The target was a DUF721 domain-containing protein from Actinomycetota, possibly a single domain of it.

Target sequence: MTPWQPDPPPDPGPRRLDESLDRLARGIGGPSATALGGVFTRWAEVVGEQVAAHATPLSLASGKLVVSVDHPTWATELRYLQSVVLGRLDEAVGQGVVRSLEVRVRPR

Starting nanobody, numbered sequentially along the chain: QVQLQESGGGLVQAGSSLRLACAATGSVSSIRSTGWYRQAPGKQRGMVAIIYRFGLTNYADSVKGRFTISRDNAKNTVYLQMNSLKPEDTATYYCHATAPIDPENPEDQIDYWGQGTQVTVSS

Predicted structure:
Amino acid sequence: MTPWQPDPPPDPGPRRLDESLDRLARGIGGPSATALGGVFTRWAEVVGEQVAAHATPLSLASGKLVVSVDHPTWATELRYLQSVVLGRLDEAVGQGVVRSLEVRVRPR
Amino acid sequence: QVQLQESGGGLVQAGSSLRLACAATGSVSSIRSTGWYRQAPGKQRGMVAIIYRFGLTNYADSVKGRFTISRDNAKNTVYLQMNSLKPEDTATYYCHATAPIDPENPEDQIDYWGQGTQVTVSS
């Protein structure tokens, strides 16, 4: 349970990084926060511009990407596209980083 | 209840371009995806490019950056622009579309195929 921490010093030293730059030590959202940022940045590329206008990624935790849509029609579309979207997410943010998609309908 | 008609194939030299067209008729509003598959002699049919109903596209790695799929909704026609063609692109190209059998159960899809158009790329 390592809290968020700033970047390590410029001199990384040998193997003391625990690994991982202790992803947890760099912050609770270390690799997951970077991955979610990649999803936001490339969202229209991943799902297409029309879907992106109606669907917004909310969170990524334990491989589950939660996406909010503004109408049930877009939930149906995202579920139809799920395997393609997961494949494109593997390319965008790394293999296996997003393993499932949970779609929630939320009026604005 | 969807019919697909391909056109635009031919014989070209390596480095040239071709544009394939796939015109869809029938129950076209139900189509969820349209795309191109290709099959060379002795090989299995493989995906080349797909365009989905709301504009998302997907490409085989071997054609990324060279091929572009697009759709003209007024004509119900999907195009494959093939640039920088290589002899390895020689194949019969088939238009393919999917649509749901039952709108209330989108997981039940039916496949439609065109008759194919030959593309031959000589060195």
């Amino acid at each position: 349970m390592t809290p968020w921490q700033p970047d390590p010093p410029p001199d990384p030293g040998p193997r003391r990084l625990d690994e991982s730059l202790d992803r947890l030590a760099r912050g609770i959202g270390g690799p997951s926060a970077t991955a979610l940022g990649g999803v936001f940045t490339r969202w229209a590329e991943v799902v297409g511009e029309q879907v992106a206008a109606h669907a917004t990624p909310l969170s990524l935790a334990s491989g589950k990407l939660v996406v909010s849509v503004d109408h049930p029609t877009w939930a149906t579309e995202l579920r139809y596209l799920q395997s393609v979207v997961l494949g494109r997410l593997d390319e965008a943010v790394g293999q296996g980083v997003v393993r499932s998609l949970e779609v929630r309908v939320r009026p604005r | 209840q969807v019919q697909l008609q391909e056109s635009g194939g031919g014989l070209v030299q390596a480095g040239s371009s071709l544009r394939l067209a796939c015109a869809a008729t029938g129950s076209v509003s139900s189509i969820r995806s349209t795309g191109w598959y290709r099959q060379a002699p002795g090989k299995q049919r493989g995906m080349v490019a797909i365009i989905y109903r709301f504009g998302l596209t997907n490409y085989a790695d071997s054609v990324k950056g060279r091929f572009t799929i697009s759709r003209d909704n007024a004509k119900n026609t999907v195009y494959l622009q093939m640039n920088s063609l290589k002899p390895e692109d020689t194949a019969t190209y088939y238009c393919h579309a999917t649509a749901p059998i039952d709108p209330e159960n989108p997981e039940d899809q039916i496949d439609y195929w065109g008759q194919g158009t030959q593309v031959t790329v000589s060195s």

Every structure and binding outcome described here came from prediction, and none was measured.

The first mutant combined T98→E and P106→V in the nanobody's CDR3. T98 had hydrogen bonded to the target's Y80, and P106 had rested against the target's T76. The pair was predicted to strengthen binding greatly and was kept, making this mutant the template, the best design so far on which further edits were made. E98 still hydrogen bonded to Y80, while V106 only grazed T76. A carboxylate is a good acceptor for a tyrosine hydroxyl, and removing a proline may have let the loop settle differently, but neither edit was tested alone.

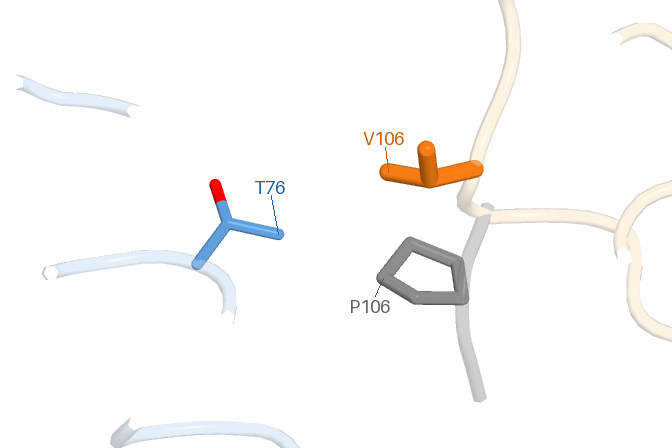
P106→V beside the target's T76, with the old side chain in gray, the new one in orange and target residues in blue. Only one of the repeated predictions is pictured each time, with dashes for its possible hydrogen bonds; the description keeps to bonds found in a majority of the models.

R32→Q changed a CDR1 residue that lay against the target's Y80. The arginine had also formed a salt bridge with the target's E77 in the starting design, though not in the template. The edit was computed to be favorable and was carried forward. Q32 kept the contact with Y80. With the salt bridge already gone, a shorter, neutral side chain may have covered the ring without the cost of confining an unpaired charge.

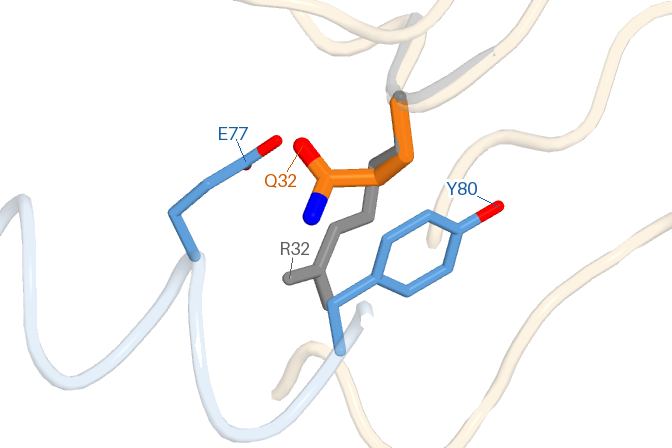
R32→Q with the target's E77 and Y80, the old binder overlaid on the new pose.

In CDR2, F54→Y added a hydroxyl to a ring that sat among the target's Q50, T73, W74 and E77. By the model, this mutant was much less likely to bind, and the template stood. Y54 still met Q50, W74 and E77 but no longer reached T73. The site probably had little room for the hydroxyl, or no partner to make up for the water it had to shed.

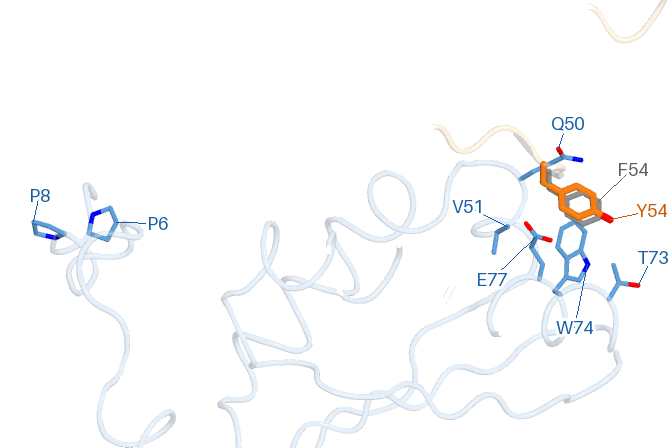
F54→Y among the target's Q50, V51, T73, W74 and E77, with P6 and P8 also drawn.

Another mutant paired T34→V in CDR1 with R53→Y in CDR2. T34 had made no consistent contact with the target, and R53 had only brushed the target's E77. Together the edits were predicted to be strongly deleterious and were dropped. The model could not place this nanobody reliably, so there were no new contacts to interpret. Losing a positive charge near E77 may have mattered, as may losing a hydroxyl within the nanobody itself.

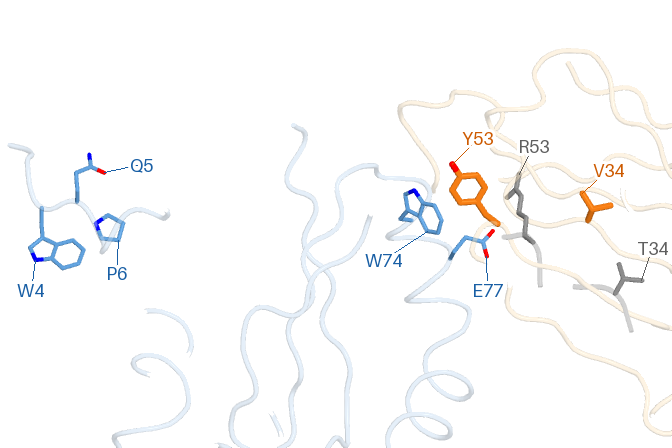
R53→Y and T34→V, shown with the target's W4, Q5, P6, W74 and E77.

F54→T and L56→I in CDR2 were tried along with V106→I in CDR3. On the target, F54 had contacted Q50, T73, W74 and E77, L56 had lain against V47, L81 and R88, and V106 had touched T76. The combination was predicted to weaken binding sharply and was not kept. No trustworthy complex emerged. Trading a broad aromatic ring for a small polar side chain was a plausible cause, although either isoleucine could also have fitted poorly.

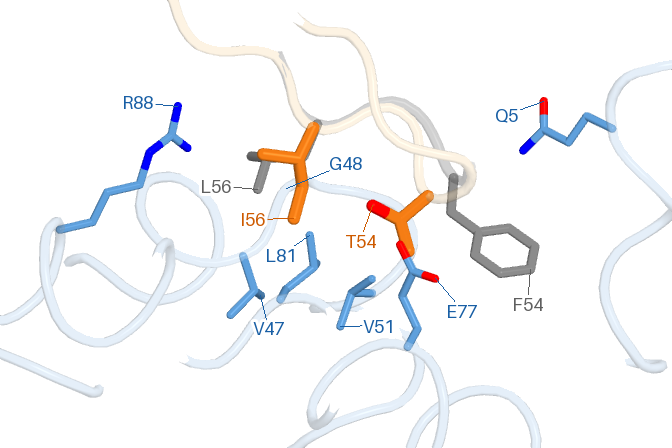
F54→T and L56→I overlaid on the earlier design's pose, with the target's Q5, V47, G48, V51, E77, L81 and R88.

V28→T altered a CDR1 residue with no regular target contact, and the accompanying N58→D altered a CDR2 residue at the fringe of the target's R88. This mutant was computed to be unfavorable, so the template was unchanged. T28 stayed clear of the target, and D58 remained only marginally in touch with R88. The added negative charge formed no salt bridge with the arginine, but the contacts did not otherwise explain the result.

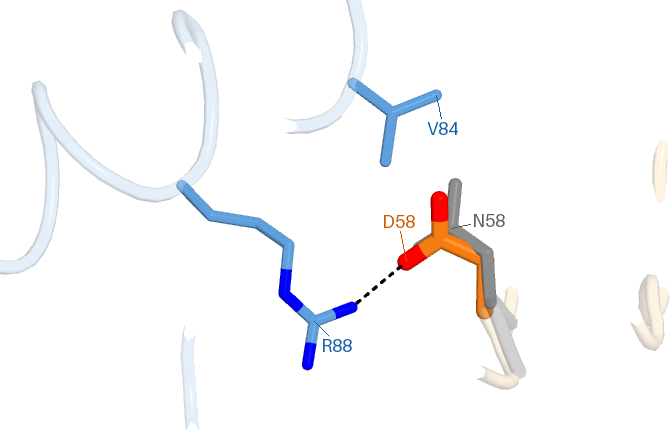
N58→D near the target's V84 and R88.

The next mutant carried Q32→D and S33→N in CDR1, plus V106→L in CDR3. Both CDR1 residues had lain against the target's Y80, with S33 also hydrogen bonding to it, and V106 had contacted the target's T76. The model rated it far less likely to bind, and it was set aside. Its position on the target was too uncertain to read. D32 may have been repelled by the target's nearby E77, and N33 may have been too large for the serine's place, but the edits could not be judged separately.

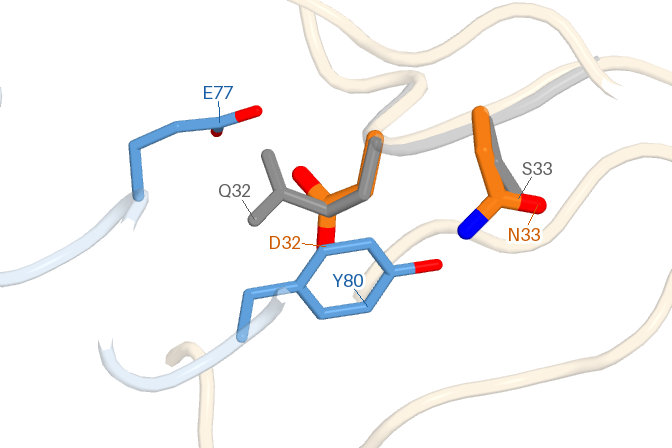
Q32→D and S33→N overlaid on the earlier design's pose, with the target's E77 and Y80.

P100→L, D102→S and Q109→R were made together in CDR3. Of the old residues, only Q109 had a lasting contact, against the target's Y80. The set was predicted to be beneficial and became the new template. The nanobody shifted on the target, with L100 now meeting Y80, R109 lying against it too, and S102 making no regular contact. The backbone of the nanobody's P103 gained a hydrogen bond to the target's T76, and V106 reached the target's R79 and Y80. Leucine and arginine both suit an aromatic surface, and losing a proline may have helped the loop close around it, though no single edit could be credited.

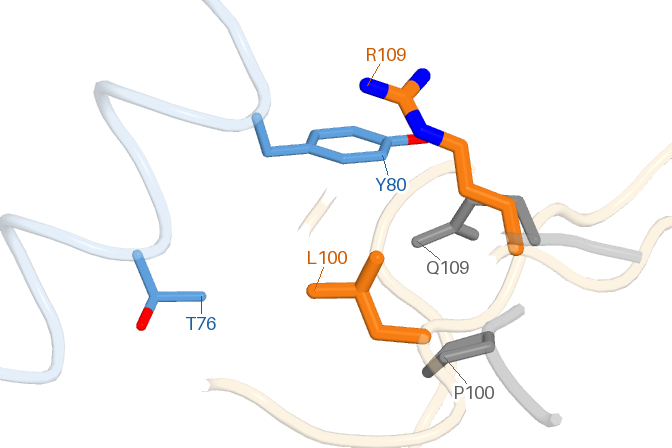
Q109→R and P100→L with the target's T76 and Y80.

Q32→K, E98→D and L100→W each replaced a nanobody residue touching the target's Y80, to which E98 also hydrogen bonded. The mutant was computed to be highly unfavorable and was discarded. K32 stayed against Y80, and D98 kept the hydrogen bond but not the packing, while W100 had no stable hold on the target. The nanobody moved, bringing its N58 against the target's V84 but parting F54 from T73, P103 from T76 and V106 from R79. The tryptophan may have been too bulky for the leucine's place, and the aspartate too short to cover the ring.

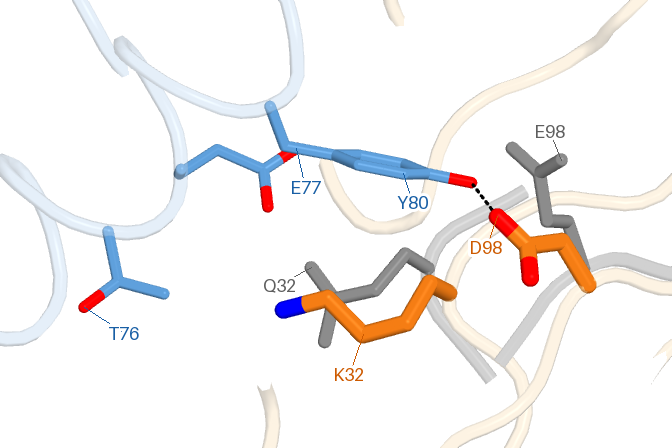
Q32→K and E98→D with the target's T76, E77 and Y80.

L100→W was then combined with R109→L, at CDR3 positions that had both been in contact with the target's Y80. Binding was predicted to weaken greatly, and the template was retained. L109 still met Y80, but W100 again failed to engage. The nanobody shifted, losing the packing of S33 against Y80, the contact of F54 with T73 and the backbone hydrogen bond from P103 to T76. Similar losses in both W100 mutants pointed toward the tryptophan, although it was never tested alone.

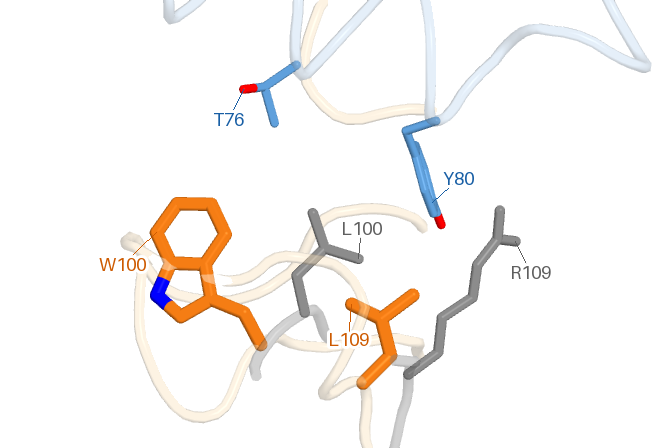
R109→L and L100→W with the target's T76 and Y80.

S33→L replaced the CDR1 serine that both touched and hydrogen bonded to the target's Y80. This edit was predicted to be deleterious and was not adopted. L33 lay against Y80 without the hydrogen bond, and in CDR3 both P103 and V106 let go of the target's T76. A larger, nonpolar side chain probably cost the polar contact and crowded the residues gathered around the tyrosine.

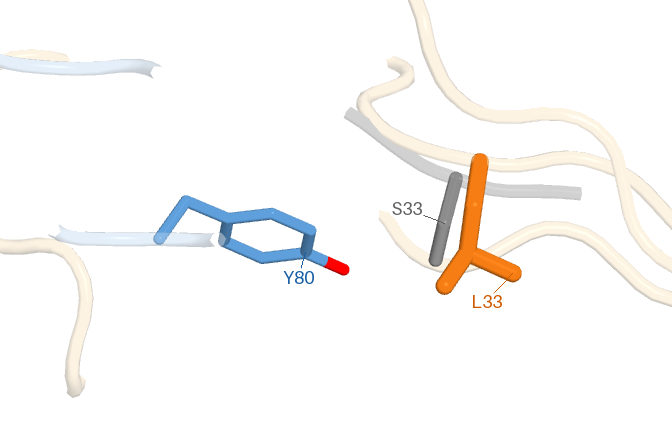
S33→L beside the target's Y80.

F54→V and T57→S were paired in CDR2. F54 had filled the site formed by the target's Q50, T73, W74 and E77, and the backbone of T57 had hydrogen bonded to the target's R88. The mutant was less likely to bind, by the model, and was left behind. S57 preserved the backbone bond, and the nanobody's N58 added a hydrogen bond to R88. V54 touched the target's V51, W74 and E77 but missed Q50 and T73, while the nanobody's L56 came away from L81. Valine was probably too small to span the site.

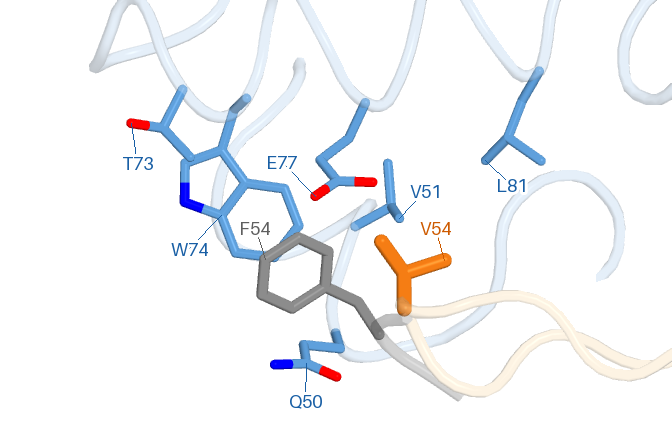
F54→V among the target's Q50, V51, T73, W74, E77 and L81.

F54→V was also tried with R109→T, changing the same CDR2 ring and the CDR3 arginine that lay against the target's Y80. The pair was computed to be unfavorable and was not carried forward. V54 made the same contacts as before, and L56 again lost the target's L81. T109 hardly reached Y80, and the nanobody's S33 and L100 stopped packing against it. A salt bridge appeared between the nanobody's R53 and the target's E77, but it apparently could not offset the packing lost with the shorter side chains.

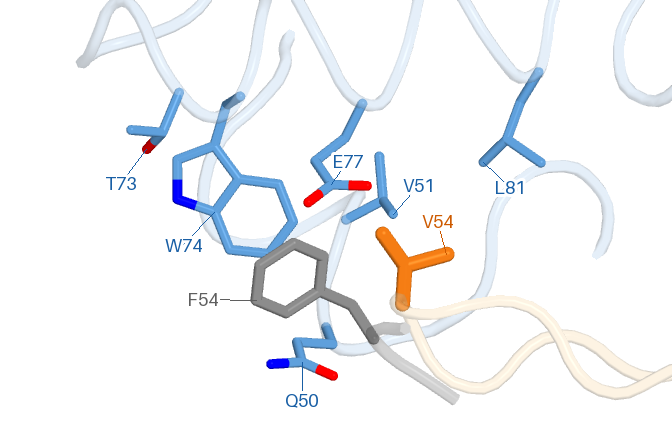
F54→V in the mutant that also carried R109→T, with the target's Q50, V51, T73, W74, E77 and L81.

L56→F enlarged the CDR2 residue that rested on the target's V47, L81 and R88. The edit was predicted to weaken binding, so leucine stayed. F56 kept those neighbors and also reached the target's V46, G48 and V84. The wider contact did not explain the outcome, though a rigid ring may have fitted between the helices less comfortably than leucine.

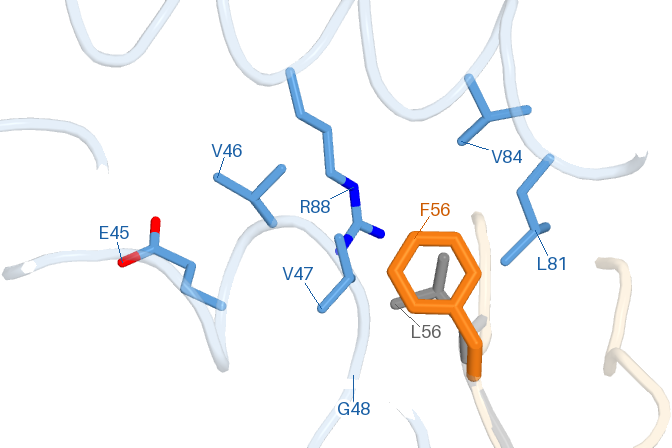
L56→F among the target's E45, V46, V47, G48, L81, V84 and R88.

R53→Y was tested by itself, at the CDR2 position that only skimmed the target's E77. It was predicted to be deleterious and was dropped. Y53 was just as marginal a contact. The arginine had formed a salt bridge with E77 in some other designs, so its charge may have helped even at a distance. This also suggested that R53→Y contributed to the earlier result with T34→V.

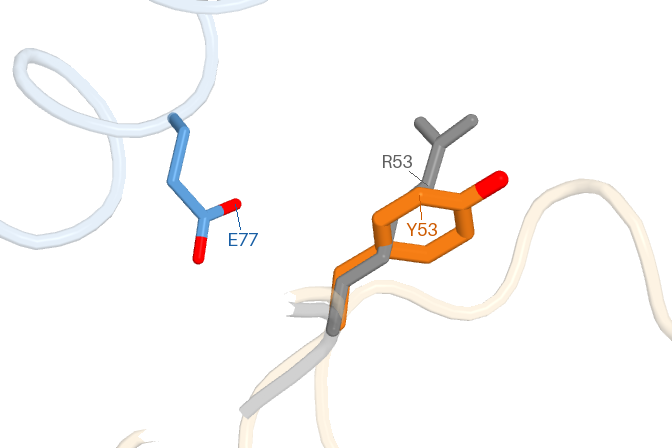
R53→Y near the target's E77.

Q32→G and S33→G removed CDR1 side chains that had lain against the target's Y80, including the serine that hydrogen bonded to it. The model made this mutant less likely to bind, and the template was kept. G32 scarcely touched Y80, G33 hydrogen bonded to it through the backbone, and the nanobody's V106 lost the target's T76. Adjacent glycines probably left the ring less covered and the loop more flexible.

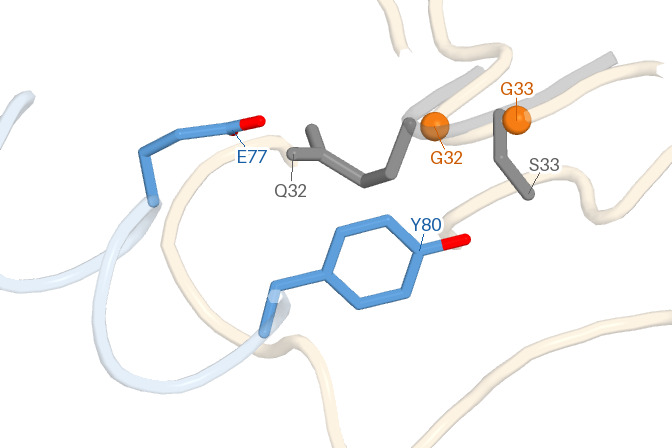
S33→G and Q32→G with the target's E77 and Y80.

The best design overall was the template carrying R32→Q, T98→E, P100→L, D102→S, P106→V and Q109→R. It was predicted to bind far more strongly than the starting nanobody, and its interface was modelled with confidence.

Final sequence: QVQLQESGGGLVQAGSSLRLACAATGSVSSIQSTGWYRQAPGKQRGMVAIIYRFGLTNYADSVKGRFTISRDNAKNTVYLQMNSLKPEDTATYYCHAEALISPENVEDRIDYWGQGTQVTVSS

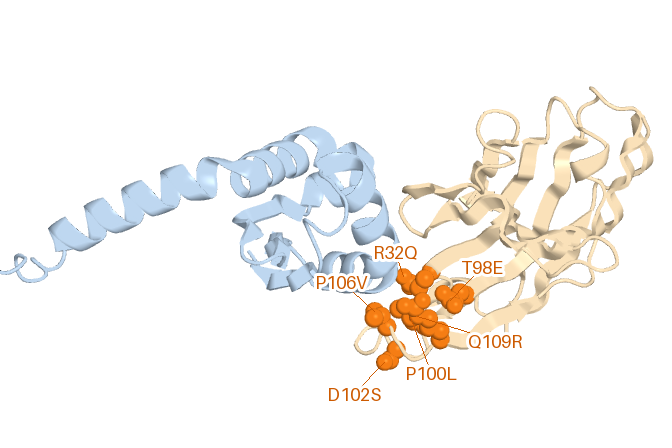
The whole final complex, with the target in pale blue, the binder in pale orange and the side chains that differ from the start as orange spheres.

The predictions favored a binder that enclosed the target's Y80 with both polar and nonpolar groups. On the nanobody, a small S33 and a longer, acidic E98 supplied hydrogen bonds, while Q32, Y52, L100, V106 and R109 lined the ring. The preferred side chains were neutral and polar at 32, medium-sized and aliphatic at 100, and long at 109, though the evidence at 100 and 109 came from combined edits. CDR3 also held the target's T76 through V106 and the backbone of P103.

In CDR2, the model preferred an unsubstituted aromatic ring at 54 for the target's Q50, T73, W74 and E77, and leucine at 56 for V47, L81 and R88. The backbone at 57 hydrogen bonded to R88, and arginine did better than tyrosine at 53, near E77.

Among single edits, the predictions argued against tyrosine at nanobody positions 53 and 54, leucine at 33 and phenylalanine at 56. Less directly, they disfavored small residues at 54, tryptophan at 100 and paired glycines at 32 and 33. Extra contacts alone did not ensure stronger predicted binding, and mutants that loosened the hold on Y80, T76 or the site around the nanobody's F54 fared worse once that hold was established.